Nanobody variants against bacterial thioredoxin

The target was bacterial thioredoxin, a small protein that reduces disulfide bonds.

Target sequence: MSEDSATVAVTDDSFSTDVLGSSKPVLVDFWATWCGPCKMVAPVLEEIAAEKGDQLTVAKIDVDVDANPATARDFQVVSIPTMILFKDGAPVKRIVGAKGKAALLRELSDAL

Starting nanobody: QVQLVESGGALVQPGGSLRLSCAASGFTFDNLAERWYRQAPGKEREWVAGILSIGGRTSYEDSVEGRFTISRDDARNTVYLQMNSLKPEDTAVYYCTKLDWDGDFTNIYTYWGQGTQVTVSS

Predicted structure:
Amino acid sequence: MSEDSATVAVTDDSFSTDVLGSSKPVLVDFWATWCGPCKMVAPVLEEIAAEKGDQLTVAKIDVDVDANPATARDFQVVSIPTMILFKDGAPVKRIVGAKGKAALLRELSDAL
Amino acid sequence: QVQLVESGGALVQPGGSLRLSCAASGFTFDNLAERWYRQAPGKEREWVAGILSIGGRTSYEDSVEGRFTISRDDARNTVYLQMNSLKPEDTAVYYCTKLDWDGDFTNIYTYWGQGTQVTVSS
């Protein structure tokens, strides 16, 4: 949910506009409510989104059954959580599995 | 080793059109995307357009949207940039880039071409 949240929800329909067409890099979190490790990553992503908002957008796409099947398929997301950094219209970094804040920031630093 | 060769850059009048080509050679494993960048003298390199291999989705920088079209010919391993309604501010060296997955989809590799000069001047 995006209420009182620094992260932005995206869908299959909004992906091209909100992610591929974004003027800022967008870190996209592929998640689902049944995914325990996804819940562990969520607060880390909120912290990053709040701290890095002028450099980076943090988006979330729900890939629970039938929710948003096309984007996960298009980018070969076969396990969750998976985070993909999009920059300049294309994916530039893939991060698979739950990570702590310092680890995520290190993964992102080369691509920002 | 992947090599990218841009071509089609020229001198054109404002309002004119050009079609840039980017031919890729060498072994490519899992193509992910191609992009065009440009760099005017004294300015930072800026992204212009991109196309994804899966789904063929395209994206454009705001100032070129509606004027430029990126497309891909998979059979020739070539990406194009059709540039219409050219303006003096489009003057730059244009570079194509290619993003590939490695063989197990863990890492993304980026390759750059050498560039082709576009000059829009009356």
């Amino acid at each position: 949910m995006s209420e009182d949240s620094a992260t932005v929800a995206v869908t299959d329909d909004s992906f091209s506009t909100d992610v591929l067409g974004s003027s800022k890099p967008v870190l996209v979190d592929f998640w689902a409510t049944w995914c325990g490790p996804c819940k562990m990553v969520a607060p880390v992503l909120e912290e990053i989104a709040a701290e890095k908002g002028d450099q980076l957008t943090v988006a979330k796409i729900d890939v629970d059954v039938d929710a948003n099947p096309a984007t996960a398929r298009d980018f070969q997301v076969v396990s969750i959580p998976t985070m993909i950094l999009f920059k300049d219209g294309a994916p530039v970094k893939r991060i698979v599995g739950a990570k702590g804040k310092a680890a995520l920031l290190r993964e992102l630093s080369d691509a920002l | 080793q992947v090599q990218l060769v841009e071509s089609g850059g020229a001198l054109v009048q404002p309002g004119g059109s050009l079609r840039l080509s980017c031919a890729a050679s060498g072994f490519t494993f899992d193509n992910l995307a191609e992009r065009w960048y440009r760099q005017a003298p004294g300015k930072e390199r800026e992204w212009v357009a991109g196309i994804l291999s899966i789904g063929g989705r395209t994206s454009y920088e705001d100032s070129v949207e509606g004027r430029f079209t990126i497309s891909r010919d998979d059979a020739r391993n070539t990406v194009y940039l059709q540039m219409n309604s050219l303006k003096p501010e489009d003057t730059a060296v244009y570079y194509c880039t290619k993003l590939d997955w490695d063989g197990d989809f863990t890492n993304i590799y980026t390759y750059w071409g050498q560039g082709t000069q576009v000059t829009v001047s009356s």

The site spanned a helical patch around target Leu20, Asp74 and Phe75, a loop at Asp88, and a strand from Ala90 to Arg94. The nanobody initially met the helices with CDR2, the loop with Arg35 and framework residues Tyr37 and Trp47, and the strand mainly with CDR3. Numbering is sequential along each chain. All structures and binding outcomes here were predicted by computation, not measured. Each mutant was built on the best design so far, the incumbent, and every mutation was in the binder.

1. L32Y, A33L and W101F changed residues that lay against target Pro91, grazed Ala90 and rested on Arg94, respectively. The mutant was predicted to bind less avidly than the starting design. Its placement was uncertain, leaving the cause unclear.

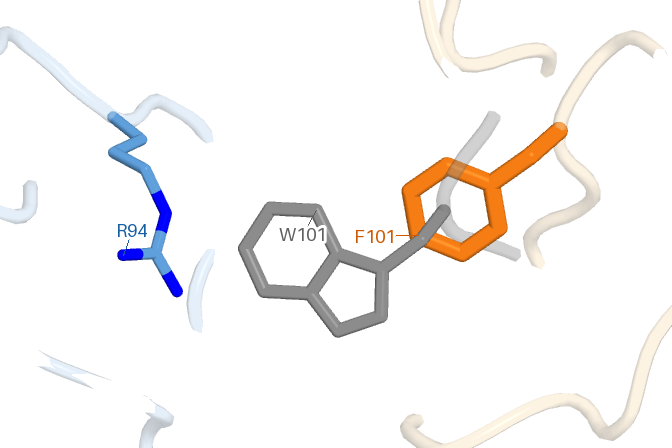
W101F overlaid on the earlier pose near target Arg94, with the old side chain gray, the new one orange and target residues blue. These views use one predicted model apiece and draw its polar contacts as dashes; the discussion ignores those that don't recur across predictions.

2. R35E replaced an arginine that hydrogen-bonded to the target's Lys87 backbone and touched Asp88, while W101T removed the ring on target Arg94. The change hurt predicted binding, and no reliable complex emerged. A glutamate may have repelled Asp88, though the lost tryptophan could also have mattered.

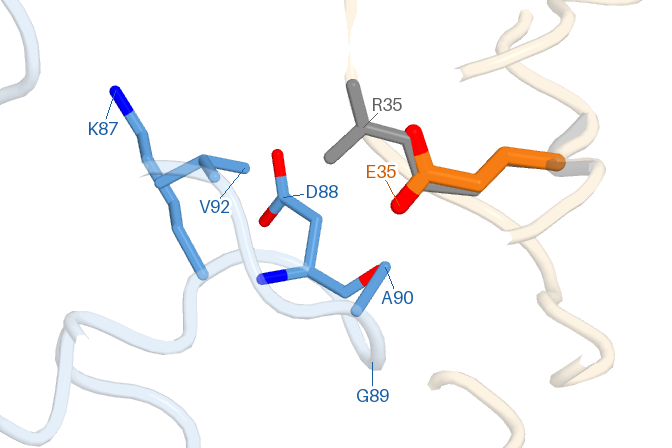
R35E overlaid on the earlier pose near target Lys87 and Asp88.

3. A33V, R57Y and N107D came together. Binder Ala33 had grazed target Ala90, Asn107 had no lasting contact, and Arg57 had hydrogen-bonded to target Ser16, touched Leu20 and formed a salt bridge with Asp74. With these mutations, the modelled binder held the target less firmly. It could not be placed reliably, and no single mutation could be blamed.

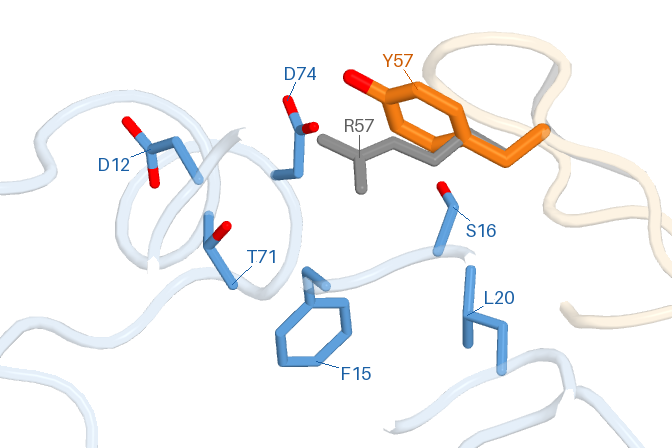
R57Y overlaid on the earlier pose near target Ser16, Leu20 and Asp74.

4. L32Y and A33L enlarged the residues beside target Pro91 and Ala90, and L52Y replaced a leucine nestled against target Leu20, Phe75 and Ala90. The prediction was a looser binder than the incumbent. Crowding by the larger side chains was plausible, but the geometry remained unresolved.

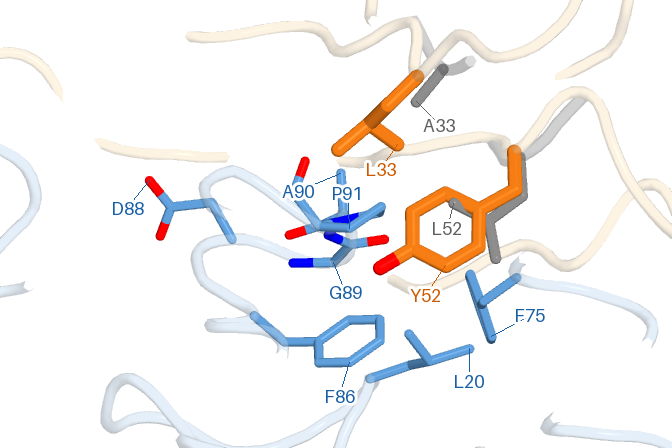
L52Y and A33L overlaid on the earlier pose near target Leu20, Phe75 and Ala90.

5. F105L replaced a CDR3 phenylalanine that leaned on target Gln76. The mutant was expected to bind more avidly and became the incumbent. Leu105 lay on the target strand, against Pro91, Lys93 and Arg94, while binder Trp47 gained contact with target Gly21 and Gly89. The smaller, branched side chain probably fitted well against the proline and the aliphatic stems of the basic residues.

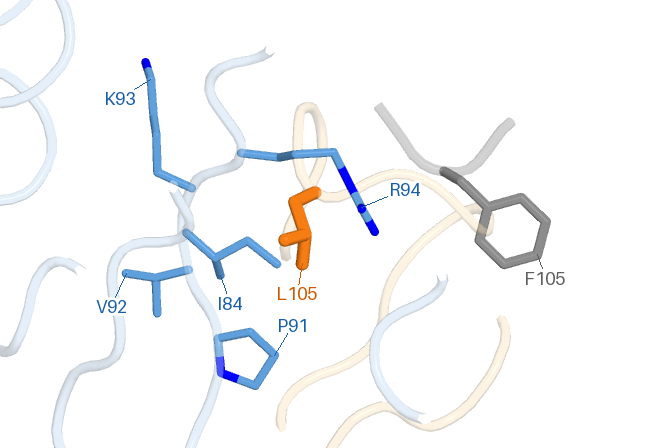
F105L, with the old binder overlaid on the new pose, near target Pro91, Lys93 and Arg94.

6. R35K shortened the basic residue touching target Asp88, and L99D put an acid where leucine had brushed target Ala90. The change greatly hurt predicted binding and left no dependable pose. Lysine offers fewer hydrogen-bonding options than arginine, and Asp99 may have been unwelcome near the target's acidic loop.

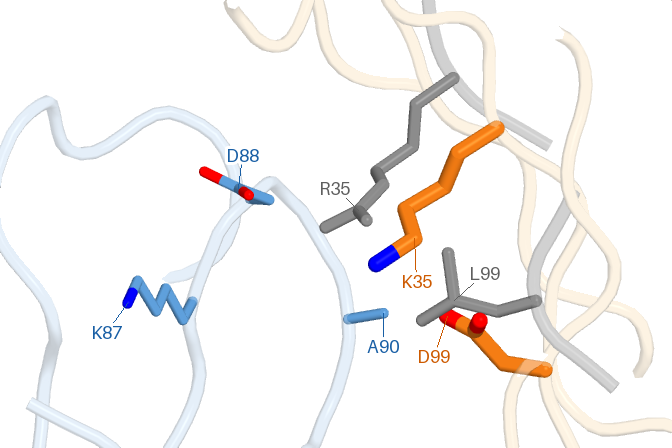
R35K and L99D near target Lys87, Asp88 and Ala90.

7. L52I altered the leucine on target Leu20, Phe75 and Ala90, and L105F reverted the one on target Pro91, Lys93 and Arg94. With both, the modelled binder held the target far less firmly. Its position was unsettled. Both mutations kept hydrophobic character, suggesting that shape mattered at one or both sites.

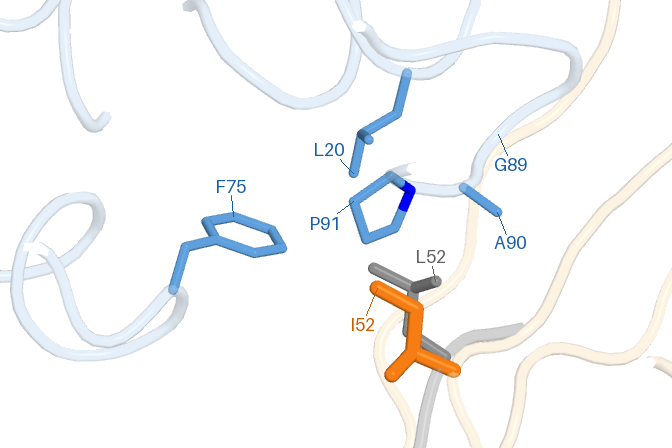
L52I overlaid on the earlier pose near target Leu20, Phe75 and Ala90.

8. R57K replaced the arginine that touched target Leu20 and paired with Asp74. This made a far looser binder in the prediction, with no trustworthy placement. Positive charge alone apparently could not substitute for arginine's longer reach and flat guanidinium group.

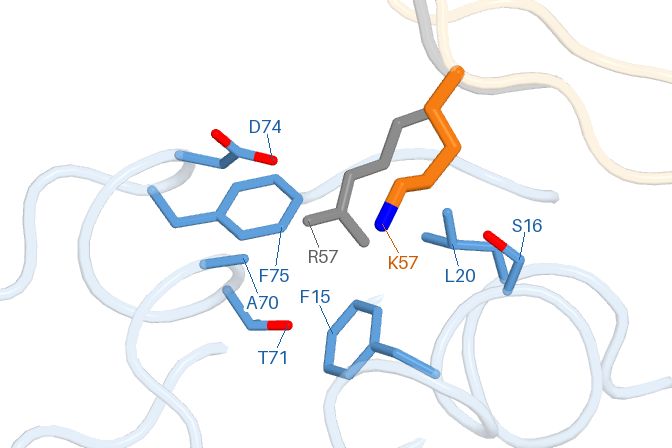
R57K overlaid on the earlier pose near target Leu20 and Asp74.

9. F29S, R57Y and T110E changed that same arginine and two residues without persistent target contacts. The mutant was predicted to bind far more avidly, and all three mutations were carried forward. Tyr57 lay against target Leu20, Asp74 and Phe75 and hydrogen-bonded to Asp74. Binder Arg35 gained a hydrogen bond to the target's Asp88 backbone, Leu52 reached target Pro91, and the Thr58 backbone bonded to target Ser16. Ser29 and Glu110 stayed off the interface, making tyrosine the likeliest contributor. However, it was not isolated, and R57Y had fared worse with different companions in mutant 3.

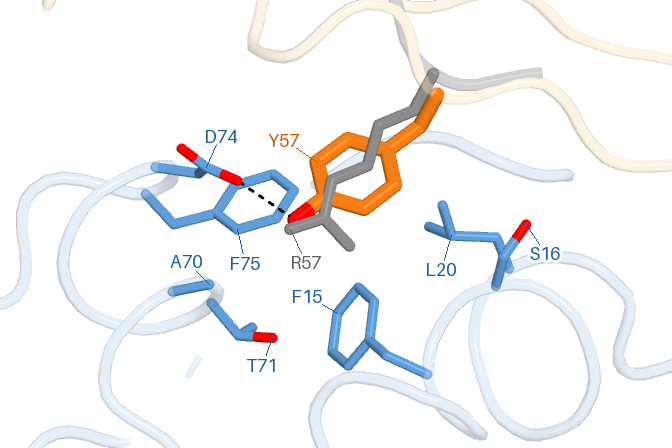
R57Y near target Leu20, Asp74 and Phe75.

10. R35F replaced the arginine bonded to the target backbone at Lys87 and Asp88, and Y57N replaced the ring on target Leu20, Asp74 and Phe75. The change severely hurt computed binding. No clear arrangement emerged, but phenylalanine cannot supply those hydrogen bonds and asparagine offers little hydrophobic surface, so either could have been responsible.

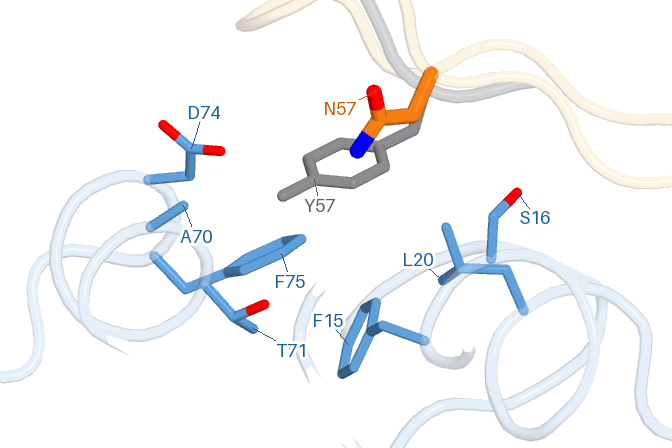
Y57N overlaid on the earlier pose near target Leu20, Asp74 and Phe75.

11. Y57G removed the same ring from the helical patch, and S59D replaced a serine touching target Leu20. With these, the binder was predicted to hold the target far less firmly. The complex was poorly defined. Lost packing and a charge beside the target's leucine were both plausible costs.

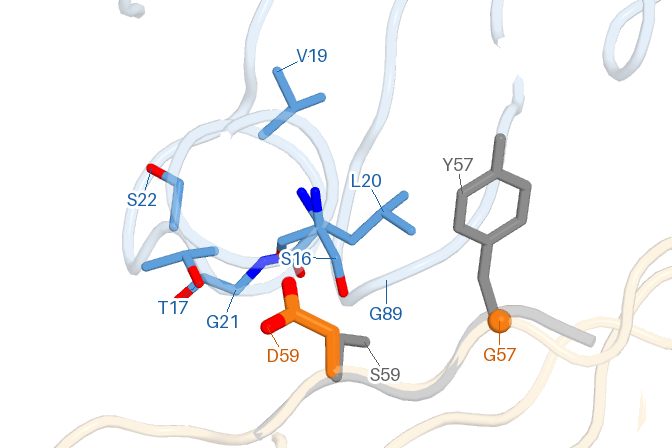
Y57G and S59D overlaid on the earlier pose near target Ser16, Leu20 and Gly21.

12. Y57R reverted the tyrosine on the helical patch, and I108S replaced an isoleucine resting on target Val92. The pair made a looser binder in the model. Arg57 touched target Leu20, hydrogen-bonded to Thr71 and formed a salt bridge with Asp74, while Ser108 stayed on target Val92 and added a bond between their backbones. Binder Leu52, Ile54 and Thr58 lost their respective contacts with target Pro91, Phe75 and Ser16. Reduced hydrophobic packing may have outweighed the new polar bonds and added contacts from binder Arg35 and Trp101.

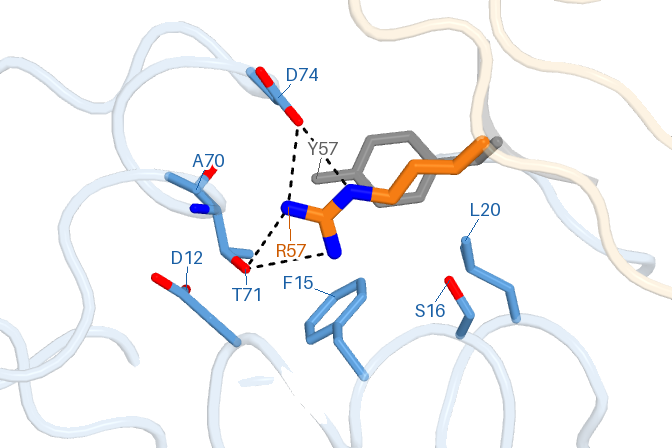
Y57R near target Leu20, Thr71 and Asp74.

13. L32Y replaced the leucine on target Pro91, and E34M replaced a glutamate with no regular target contact. The mutant was expected to bind more avidly and became the incumbent. Neither new residue steadily touched the target. Binder Trp101 now met target Pro91, and the Gly103 backbone hydrogen-bonded to target Arg94, while Leu52 left target Leu20 and Pro91 and Thr58 lost its bond to target Ser16. The benefit seemed indirect and could not be assigned to either mutation.

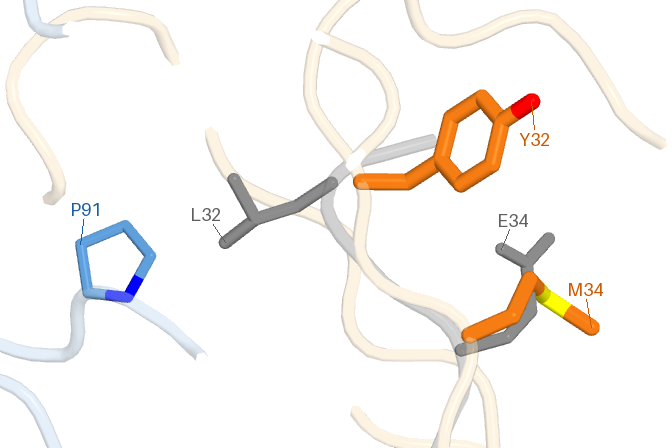
L32Y and E34M, shown with target Pro91.

14. L105F alone replaced the leucine against target Pro91, Lys93 and Arg94. The change hurt predicted binding. Phe105 touched the same residues, so contacts did not explain the loss, but the result agreed with mutant 5 in suggesting that leucine fitted better.

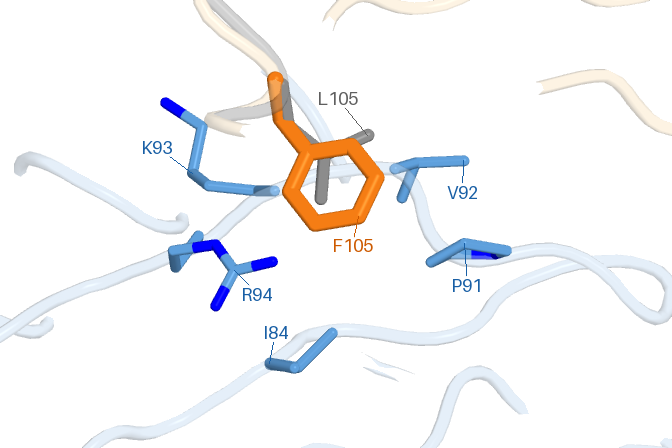
L105F near target Pro91, Lys93 and Arg94.

15. I108M exchanged the isoleucine on target Val92 for an unbranched side chain. With it, the modelled binder held the target about as firmly, and the incumbent was retained. Met108 also rested on Val92, which apparently accepted either hydrophobic shape.

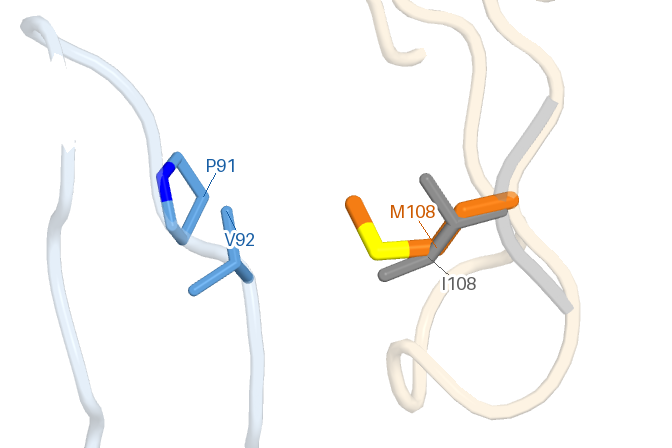
I108M near target Pro91 and Val92.

16. Y57P replaced a tyrosine that by now touched target Phe15 as well as Leu20, Asp74 and Phe75, and L105F again changed the leucine on the target strand. The computed result was a far looser binder. Pro57 kept only target Leu20, and Phe105 traded target Lys93 for Ile84. Other CDR2 residues gained contacts, but binder Arg35 lost its bond to the target's Asp88 backbone and Trp47 left target Gly21 and Gly89. The drop exceeded that of L105F alone, probably reflecting the missing tyrosine or proline's backbone constraint.

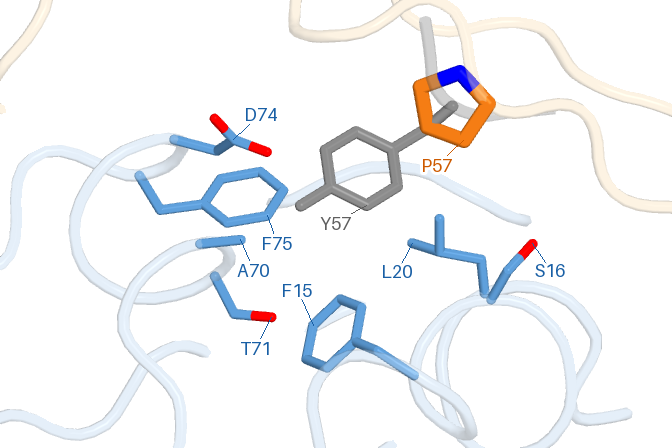
Y57P near target Phe15, Leu20, Asp74 and Phe75.

17. Y57K alone replaced the tyrosine that covered the helical patch and hydrogen-bonded to target Asp74. The mutant was predicted to bind less avidly than the incumbent. Lys57 touched target Leu20 and formed a salt bridge with Asp74 but missed Phe15 and Phe75. Binder Leu52 and Ile54 picked up target Leu20 and Asp74, respectively. These gains apparently did not repay the lost aromatic packing.

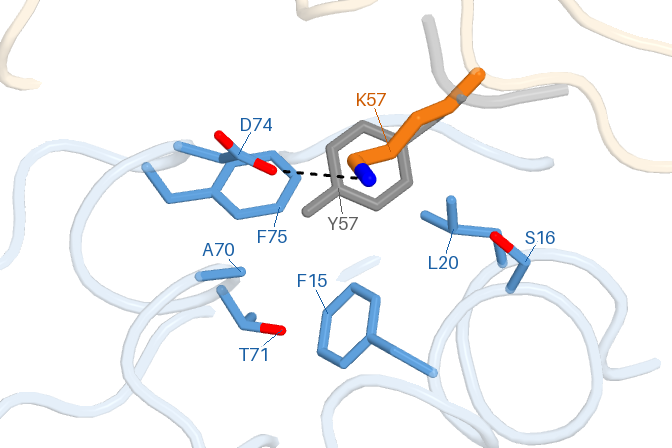
Y57K near target Phe15, Leu20, Asp74 and Phe75.

The best design was mutant 13, carrying F29S, L32Y, E34M, R57Y, F105L and T110E. It was predicted to bind far better than the start, with a confidently modelled interface.

Final sequence: QVQLVESGGALVQPGGSLRLSCAASGFTSDNYAMRWYRQAPGKEREWVAGILSIGGYTSYEDSVEGRFTISRDDARNTVYLQMNSLKPEDTAVYYCTKLDWDGDLTNIYEYWGQGTQVTVSS

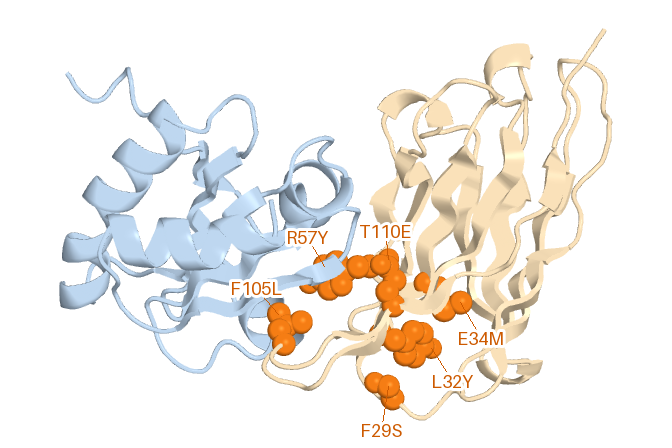
The final complex, with the target pale blue, the binder pale orange and side chains that differ from the start as orange spheres.

The predictions favored a binder that engaged all three parts of the site. At the helices, they favored Tyr57, whose ring covered target Phe15, Leu20 and Phe75 while it hydrogen-bonded to Asp74, supported by binder Leu52, Ile54 and Ser59. At the target's Asp88 loop, the best design kept the hydrogen-bond donors Arg35, Tyr37 and Trp47, although Arg35 was never changed alone and the other two were never varied. Along the strand, the predictions preferred leucine to phenylalanine at binder position 105 and accepted isoleucine or methionine at 108, with Trp101 and the Gly103 backbone completing the contact. They disfavored lysine at 57. On the weaker evidence of combined mutations, they also disfavored asparagine, glycine or proline there, replacements for Arg35, Leu52 or Trp101, and acids at binder positions 59 and 99.